Antibody Fv designs against a Streptomyces MafI family immunity protein

The target, a MafI family immunity protein from Streptomyces: MTVDREALQASWNQTRGHLEAARAHLAGLPDIDLSATLEVLAHDELELAFDCLAELGDDLDLPLSFWKYLDRAAREMRLYSDALHKPHLTAADLCLRHIAAASEQE

The starting Fv (heavy-chain residues prefixed H:, light-chain L:, target residues unprefixed, each chain numbered sequentially): VH: QVQLVQSGAEVKKPGSSVKVSCEASGVTFDDAMASWVRQAPGQGLEWMGGINLYYGTTNYAQKFQGRVTITADGLTSTVYMELSRLRSEDTAVYFCARLDFDDVDDDSLPMIWGQGTMVTVSA VL: DIQMTQSPSSLSASVGDRVTITCRASQSIFNALNWYQQKPGKAPSLLIFSASILASGVPSRFSGSGSGTDFTLTISSLQPEDFATYYCQQTHSGKRTFGQGTKVEIK

All structures and outcomes here were computed, and no affinity was measured.

Trial 1. H:Y55F removed the hydroxyl from a CDR-H2 tyrosine that lay against the target's Leu29, Asp61 and Leu62 and hydrogen-bonded to the Asp61 backbone. The swap made the binder stickier in the prediction and became the baseline. H:Phe55 kept both leucines, while H:Tyr54 took over bonding to that backbone. A plain ring probably suited the leucine patch better.

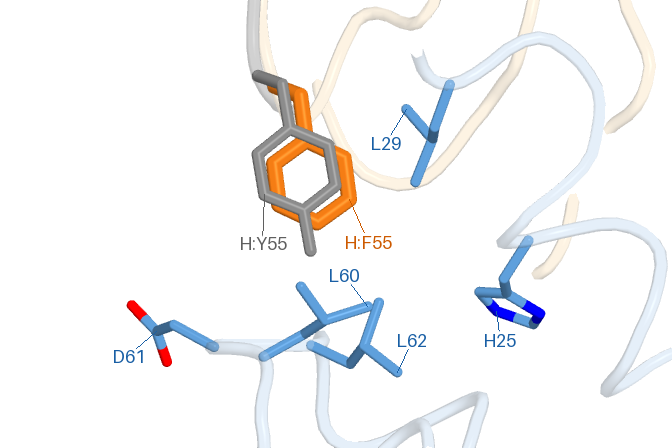
H:Y55F beside Leu29, Asp61 and Leu62, with the old side chain gray, the new one orange and target residues blue. Only one of the repeated predictions is pictured each time, with dashes for its possible hydrogen bonds; the text goes by what most predictions agree on, which may be fewer bonds.

Trial 2. L:I53F enlarged a CDR-L2 residue resting on Arg16 and Glu20. With it in place, the target was predicted to be engaged less well than by the baseline. The ring reached Asn13 and Gly17 but left Glu20, perhaps an awkward fit on this helix.

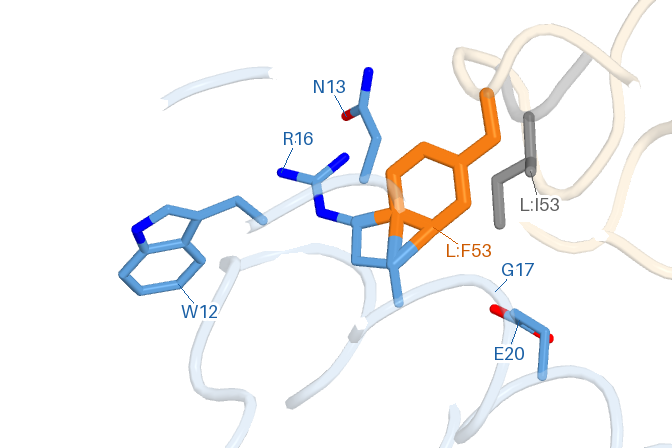
L:I53F with Asn13, Arg16, Gly17 and Glu20.

Trial 3. H:F55Y restored the tyrosine at the leucine patch, L:F30I replaced a CDR-L1 ring on Leu38 and Glu39, and L:R96N changed a CDR-L3 residue that grazed Ala27. Together they reduced predicted binding. H:Tyr55 regained its backbone bond, L:Ile30 kept the ring's partners, L:Asn96 made no steady contact, and H:Asn59 lost its bond to the Gly28 backbone. Undoing the first swap plausibly contributed.

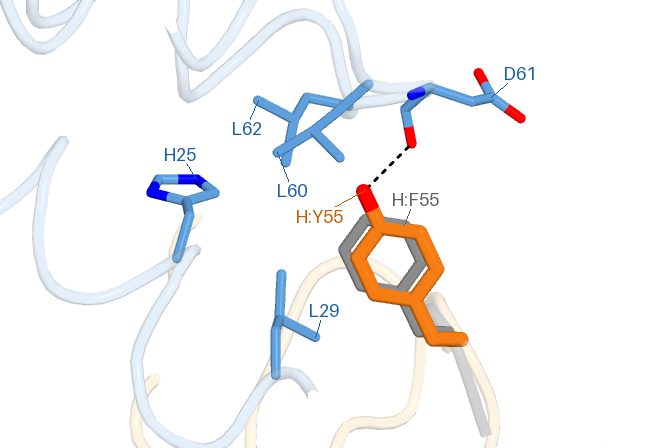
H:F55Y with Leu29, Asp61 and Leu62.

Trial 4. L:F30Y added a hydroxyl to the ring on Leu38 and Glu39. The variant ranked about level with the baseline for predicted binding and was not kept. The contacts were unchanged, and the hydroxyl apparently found no partner.

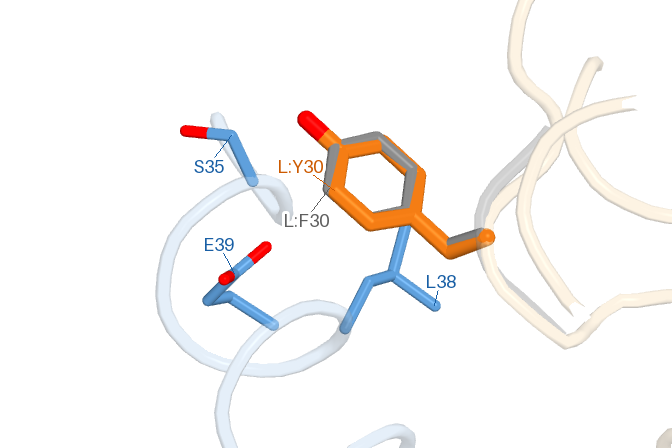
L:F30Y with Ser35, Leu38 and Glu39.

Trial 5. L:S52D put a negative charge on a CDR-L2 position that only brushed Arg16. The variant showed essentially unchanged modelled binding, so the baseline stood. L:Asp52 did form a salt bridge with Arg16, but such pairs often barely repay the cost of shedding water.

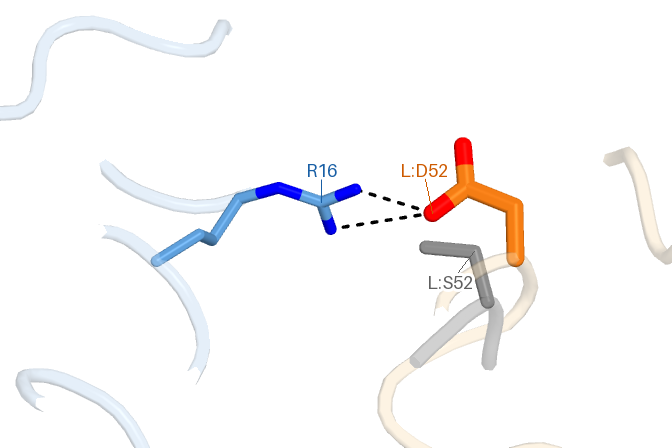
L:S52D with Arg16.

Trial 6. H:T57I changed a CDR-H2 residue skimming Leu29 and Pro30, while L:I53F again replaced the isoleucine on Arg16 and Glu20. The calculation suggested roughly unchanged binding, and neither was kept. H:Ile57 settled on Pro30, and L:Phe53 this time retained Glu20. Either difference might have offset the cost of the ring seen in trial 2.

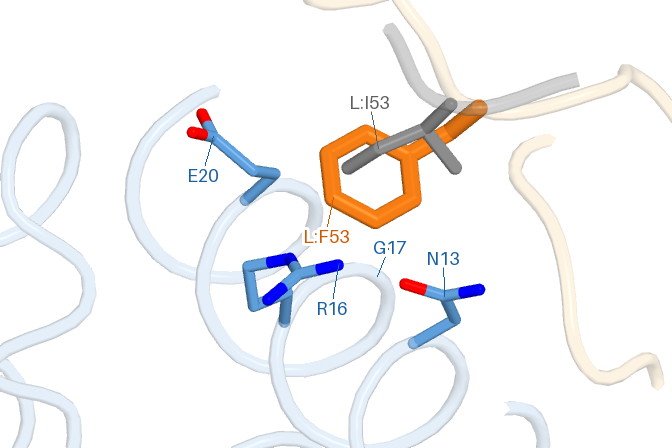
L:I53F with Asn13, Arg16, Gly17 and Glu20.

Trial 7. H:V104E and H:D105E altered CDR-H3, where the valine touched Tyr69 and the aspartate paired with Arg72; L:S50R replaced a serine hydrogen-bonded to Glu20. The binder was predicted to be far less sticky. It could no longer be placed reliably on the target, so contacts offered no explanation. Charging a hydrophobic contact and crowding a small serine's site were both plausible causes.

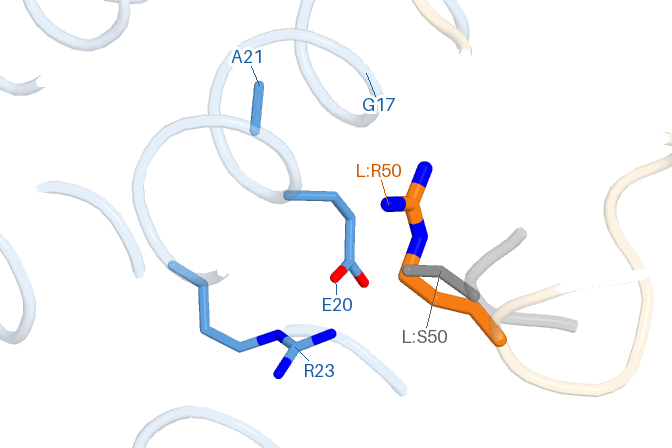
L:S50R with Gly17, Glu20, Ala21 and Arg23.

Trial 8. H:S108P changed a CDR-H3 serine with no steady contact, and L:N31S shortened a CDR-L1 residue that bonded to Glu20 and touched Ala42. With both in place, modelled engagement was far better, and this became the baseline. H:Pro108 sat against Gly17 and His18, with a backbone hydrogen bond to Tyr69. L:Ser31 kept only Ala42, while L:Ser50 gained a bond to Arg16 and the L:Thr91 backbone one to Arg23. Proline may have stiffened the loop and covered the space over the glycine, but neither swap was tested alone.

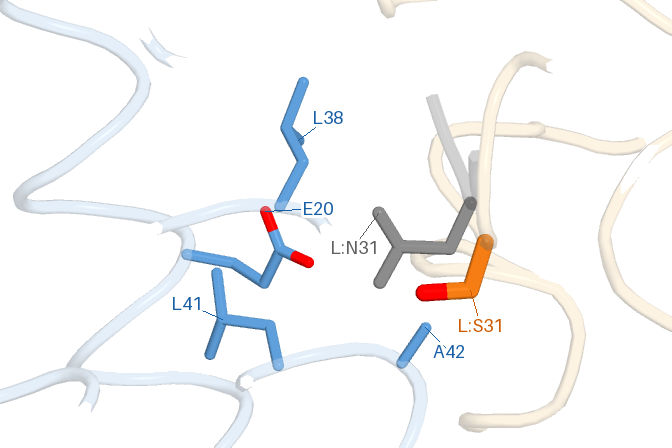
L:N31S with Glu20, Leu38, Leu41 and Ala42.

Trial 9. H:D106Y replaced the aspartate now paired with Arg72, L:F30H the ring on Leu38 and Glu39, and L:S52W a serine without steady contact. The combination lowered predicted binding. H:Tyr106 merely leaned on Arg72, L:His30 kept the same neighbours, and L:Trp52 reached Arg16 and Ala42. The added bulk may not have repaid a lost salt bridge and a more polar ring against Leu38.

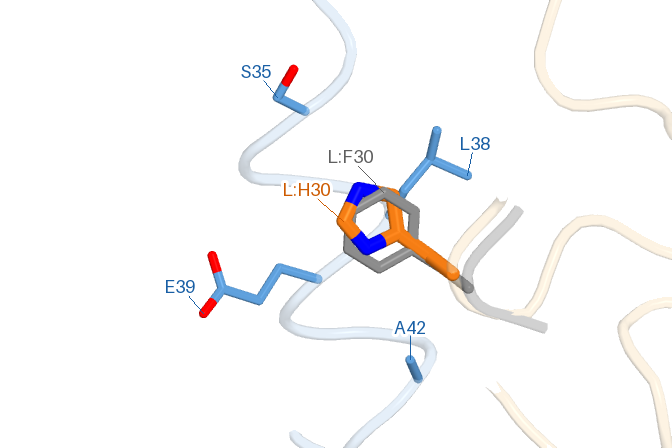
L:F30H with Ser35, Leu38, Glu39 and Ala42.

Trial 10. H:F55Y changed the ring on Leu29, Asp61 and Leu62, H:L99Y enlarged a CDR-H3 residue grazing Ala24, and L:A32N enlarged a CDR-L1 residue close to Arg23 and Leu38. The variant ranked far below the baseline for predicted binding. H:Tyr55 bonded to the Asp61 backbone and L:Asn32 to Arg23, but H:Tyr99 found no steady contact. H:Asn52 and H:Asn59 lost their bonds to the His25 and Gly28 backbones, suggesting that the swaps together unsettled CDR-H2.

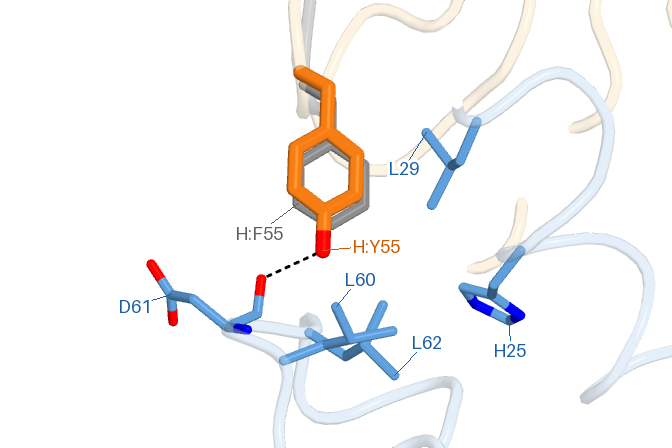
H:F55Y with His25, Leu29, Asp61 and Leu62.

Trial 11. H:F101L trimmed a CDR-H3 ring touching Ala24, His25 and Tyr69, L:S52D again changed the uncommitted serine, and L:H92A shortened a CDR-L3 residue on Leu38. The variant showed improved predicted binding and became the baseline. H:Leu101 kept Ala24 and His25 and bonded through its backbone to Ser65, while the H:Asp103 backbone bonded to Tyr69. L:Asp52 paired with Arg16, and L:Ala92 barely reached the target. Smaller side chains may have let CDR-H3 seat more closely, though no single swap could be credited.

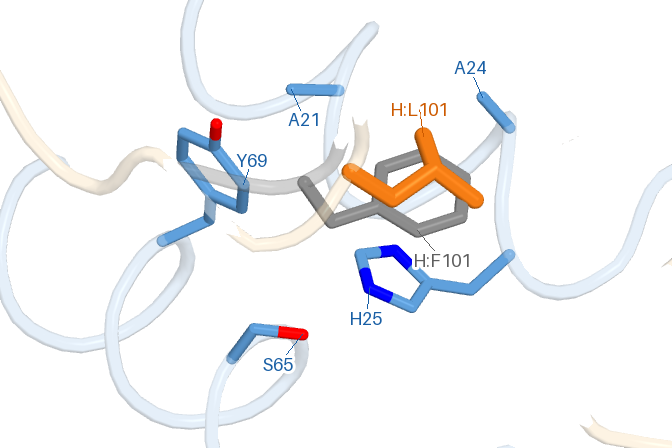
H:F101L with Ala24, His25, Ser65 and Tyr69.

Trial 12. H:M33I changed a CDR-H1 residue on Ala27, and L:I53L the isoleucine now on Asn13 and Arg16. The calculation pointed to about the same binding, leaving the baseline in place. Both new side chains kept their partners, as might be expected of exchanges among similar hydrophobic residues.

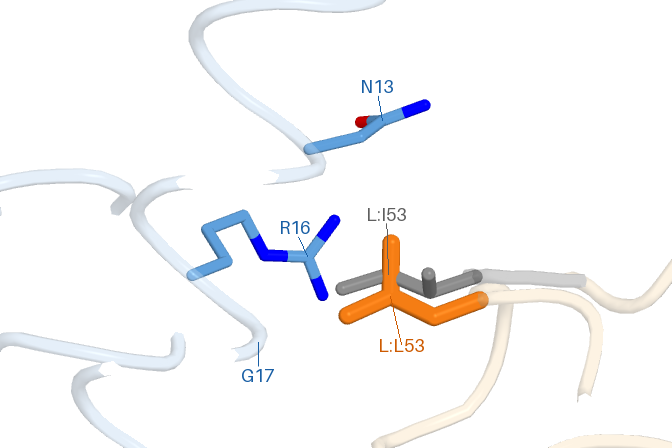
L:I53L with Asn13, Arg16 and Gly17.

Trial 13. H:A34V enlarged a CDR-H1 residue with no steady target contact, and L:I53L again altered the contact with Asn13 and Arg16. The modelled binder was no more or less sticky, and neither swap was kept. H:Val34 also stayed clear of the target, and L:Leu53 did the isoleucine's job.

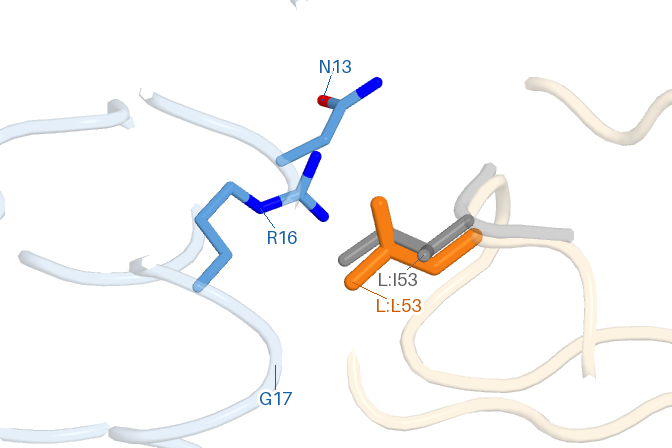
L:I53L beside Asn13, Arg16 and Gly17.

Trial 14. L:I53L was tried alone against Asn13 and Arg16. The target was predicted to be engaged about as well as by the baseline, which stayed. Leucine held the same contacts, so the position of the branch seemed unimportant.

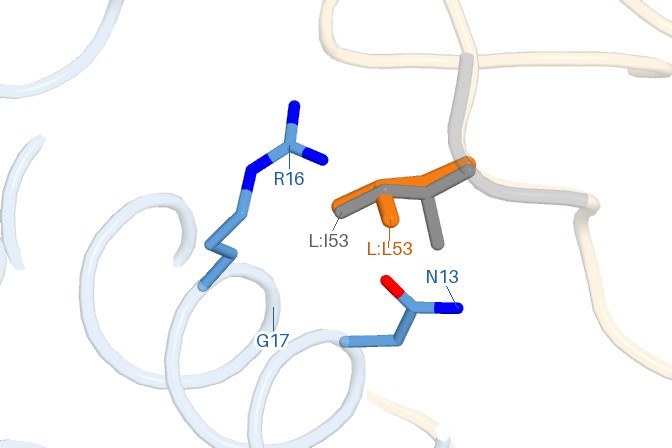
L:I53L with the target's Asn13, Arg16 and Gly17.

Trial 15. H:Y54I replaced a CDR-H2 tyrosine that bonded to the Asp61 backbone and lay on Leu62 and Pro63, while L:D52S removed the charge paired with Arg16. The swaps left predicted binding much as it was and were not kept. H:Ile54 touched His25 and Pro63, and L:Ser52 hydrogen-bonded to Arg16. Together with trial 5, this suggested that the salt bridge was dispensable.

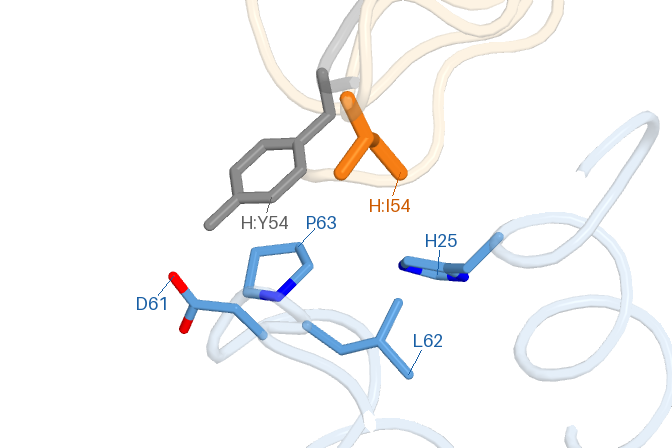
H:Y54I with His25, Asp61, Leu62 and Pro63.

The best design came from trial 11 and carried H:Y55F, H:F101L, H:S108P, L:N31S, L:S52D and L:H92A. Its interface was confidently modelled, and its predicted binding was far better than at the start.

Final sequence: VH: QVQLVQSGAEVKKPGSSVKVSCEASGVTFDDAMASWVRQAPGQGLEWMGGINLYFGTTNYAQKFQGRVTITADGLTSTVYMELSRLRSEDTAVYFCARLDLDDVDDDPLPMIWGQGTMVTVSA VL: DIQMTQSPSSLSASVGDRVTITCRASQSIFSALNWYQQKPGKAPSLLIFSADILASGVPSRFSGSGSGTDFTLTISSLQPEDFATYYCQQTASGKRTFGQGTKVEIK

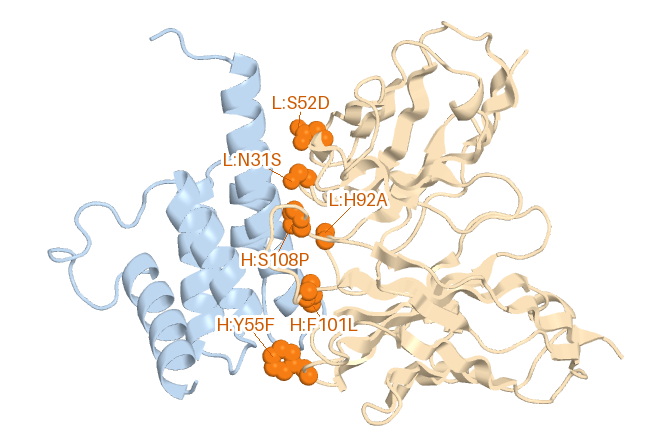
The final complex, with the target pale blue, the binder pale orange and side chains that differ from the start as orange spheres.

For this target, the predictions favored close-fitting hydrophobic side chains supported by backbone hydrogen bonds. The clearest single preference was phenylalanine over tyrosine at H:55, against Leu29 and Leu62. On evidence from grouped swaps, they also favored H:Leu101 against Ala24 and His25, H:Pro108 over Gly17 and His18, and small residues at L:31 and L:92. The best design retained H:Val104 against Tyr69, H:Asp106 paired with Arg72, L:Ser50 bonded to Arg16 and Glu20, and H:Asn52 and H:Asn59 bonded to target backbone. Phenylalanine or tyrosine served at L:30, and isoleucine or leucine at L:53, while a charge at L:52 appeared optional.

The predictions disfavored phenylalanine at L:53 on its own. The largest predicted losses came from combinations that put charge at H:104 and L:50, or bulk at H:99 and L:32, so those call for caution. A new hydrogen bond or salt bridge did not by itself assure better predicted binding.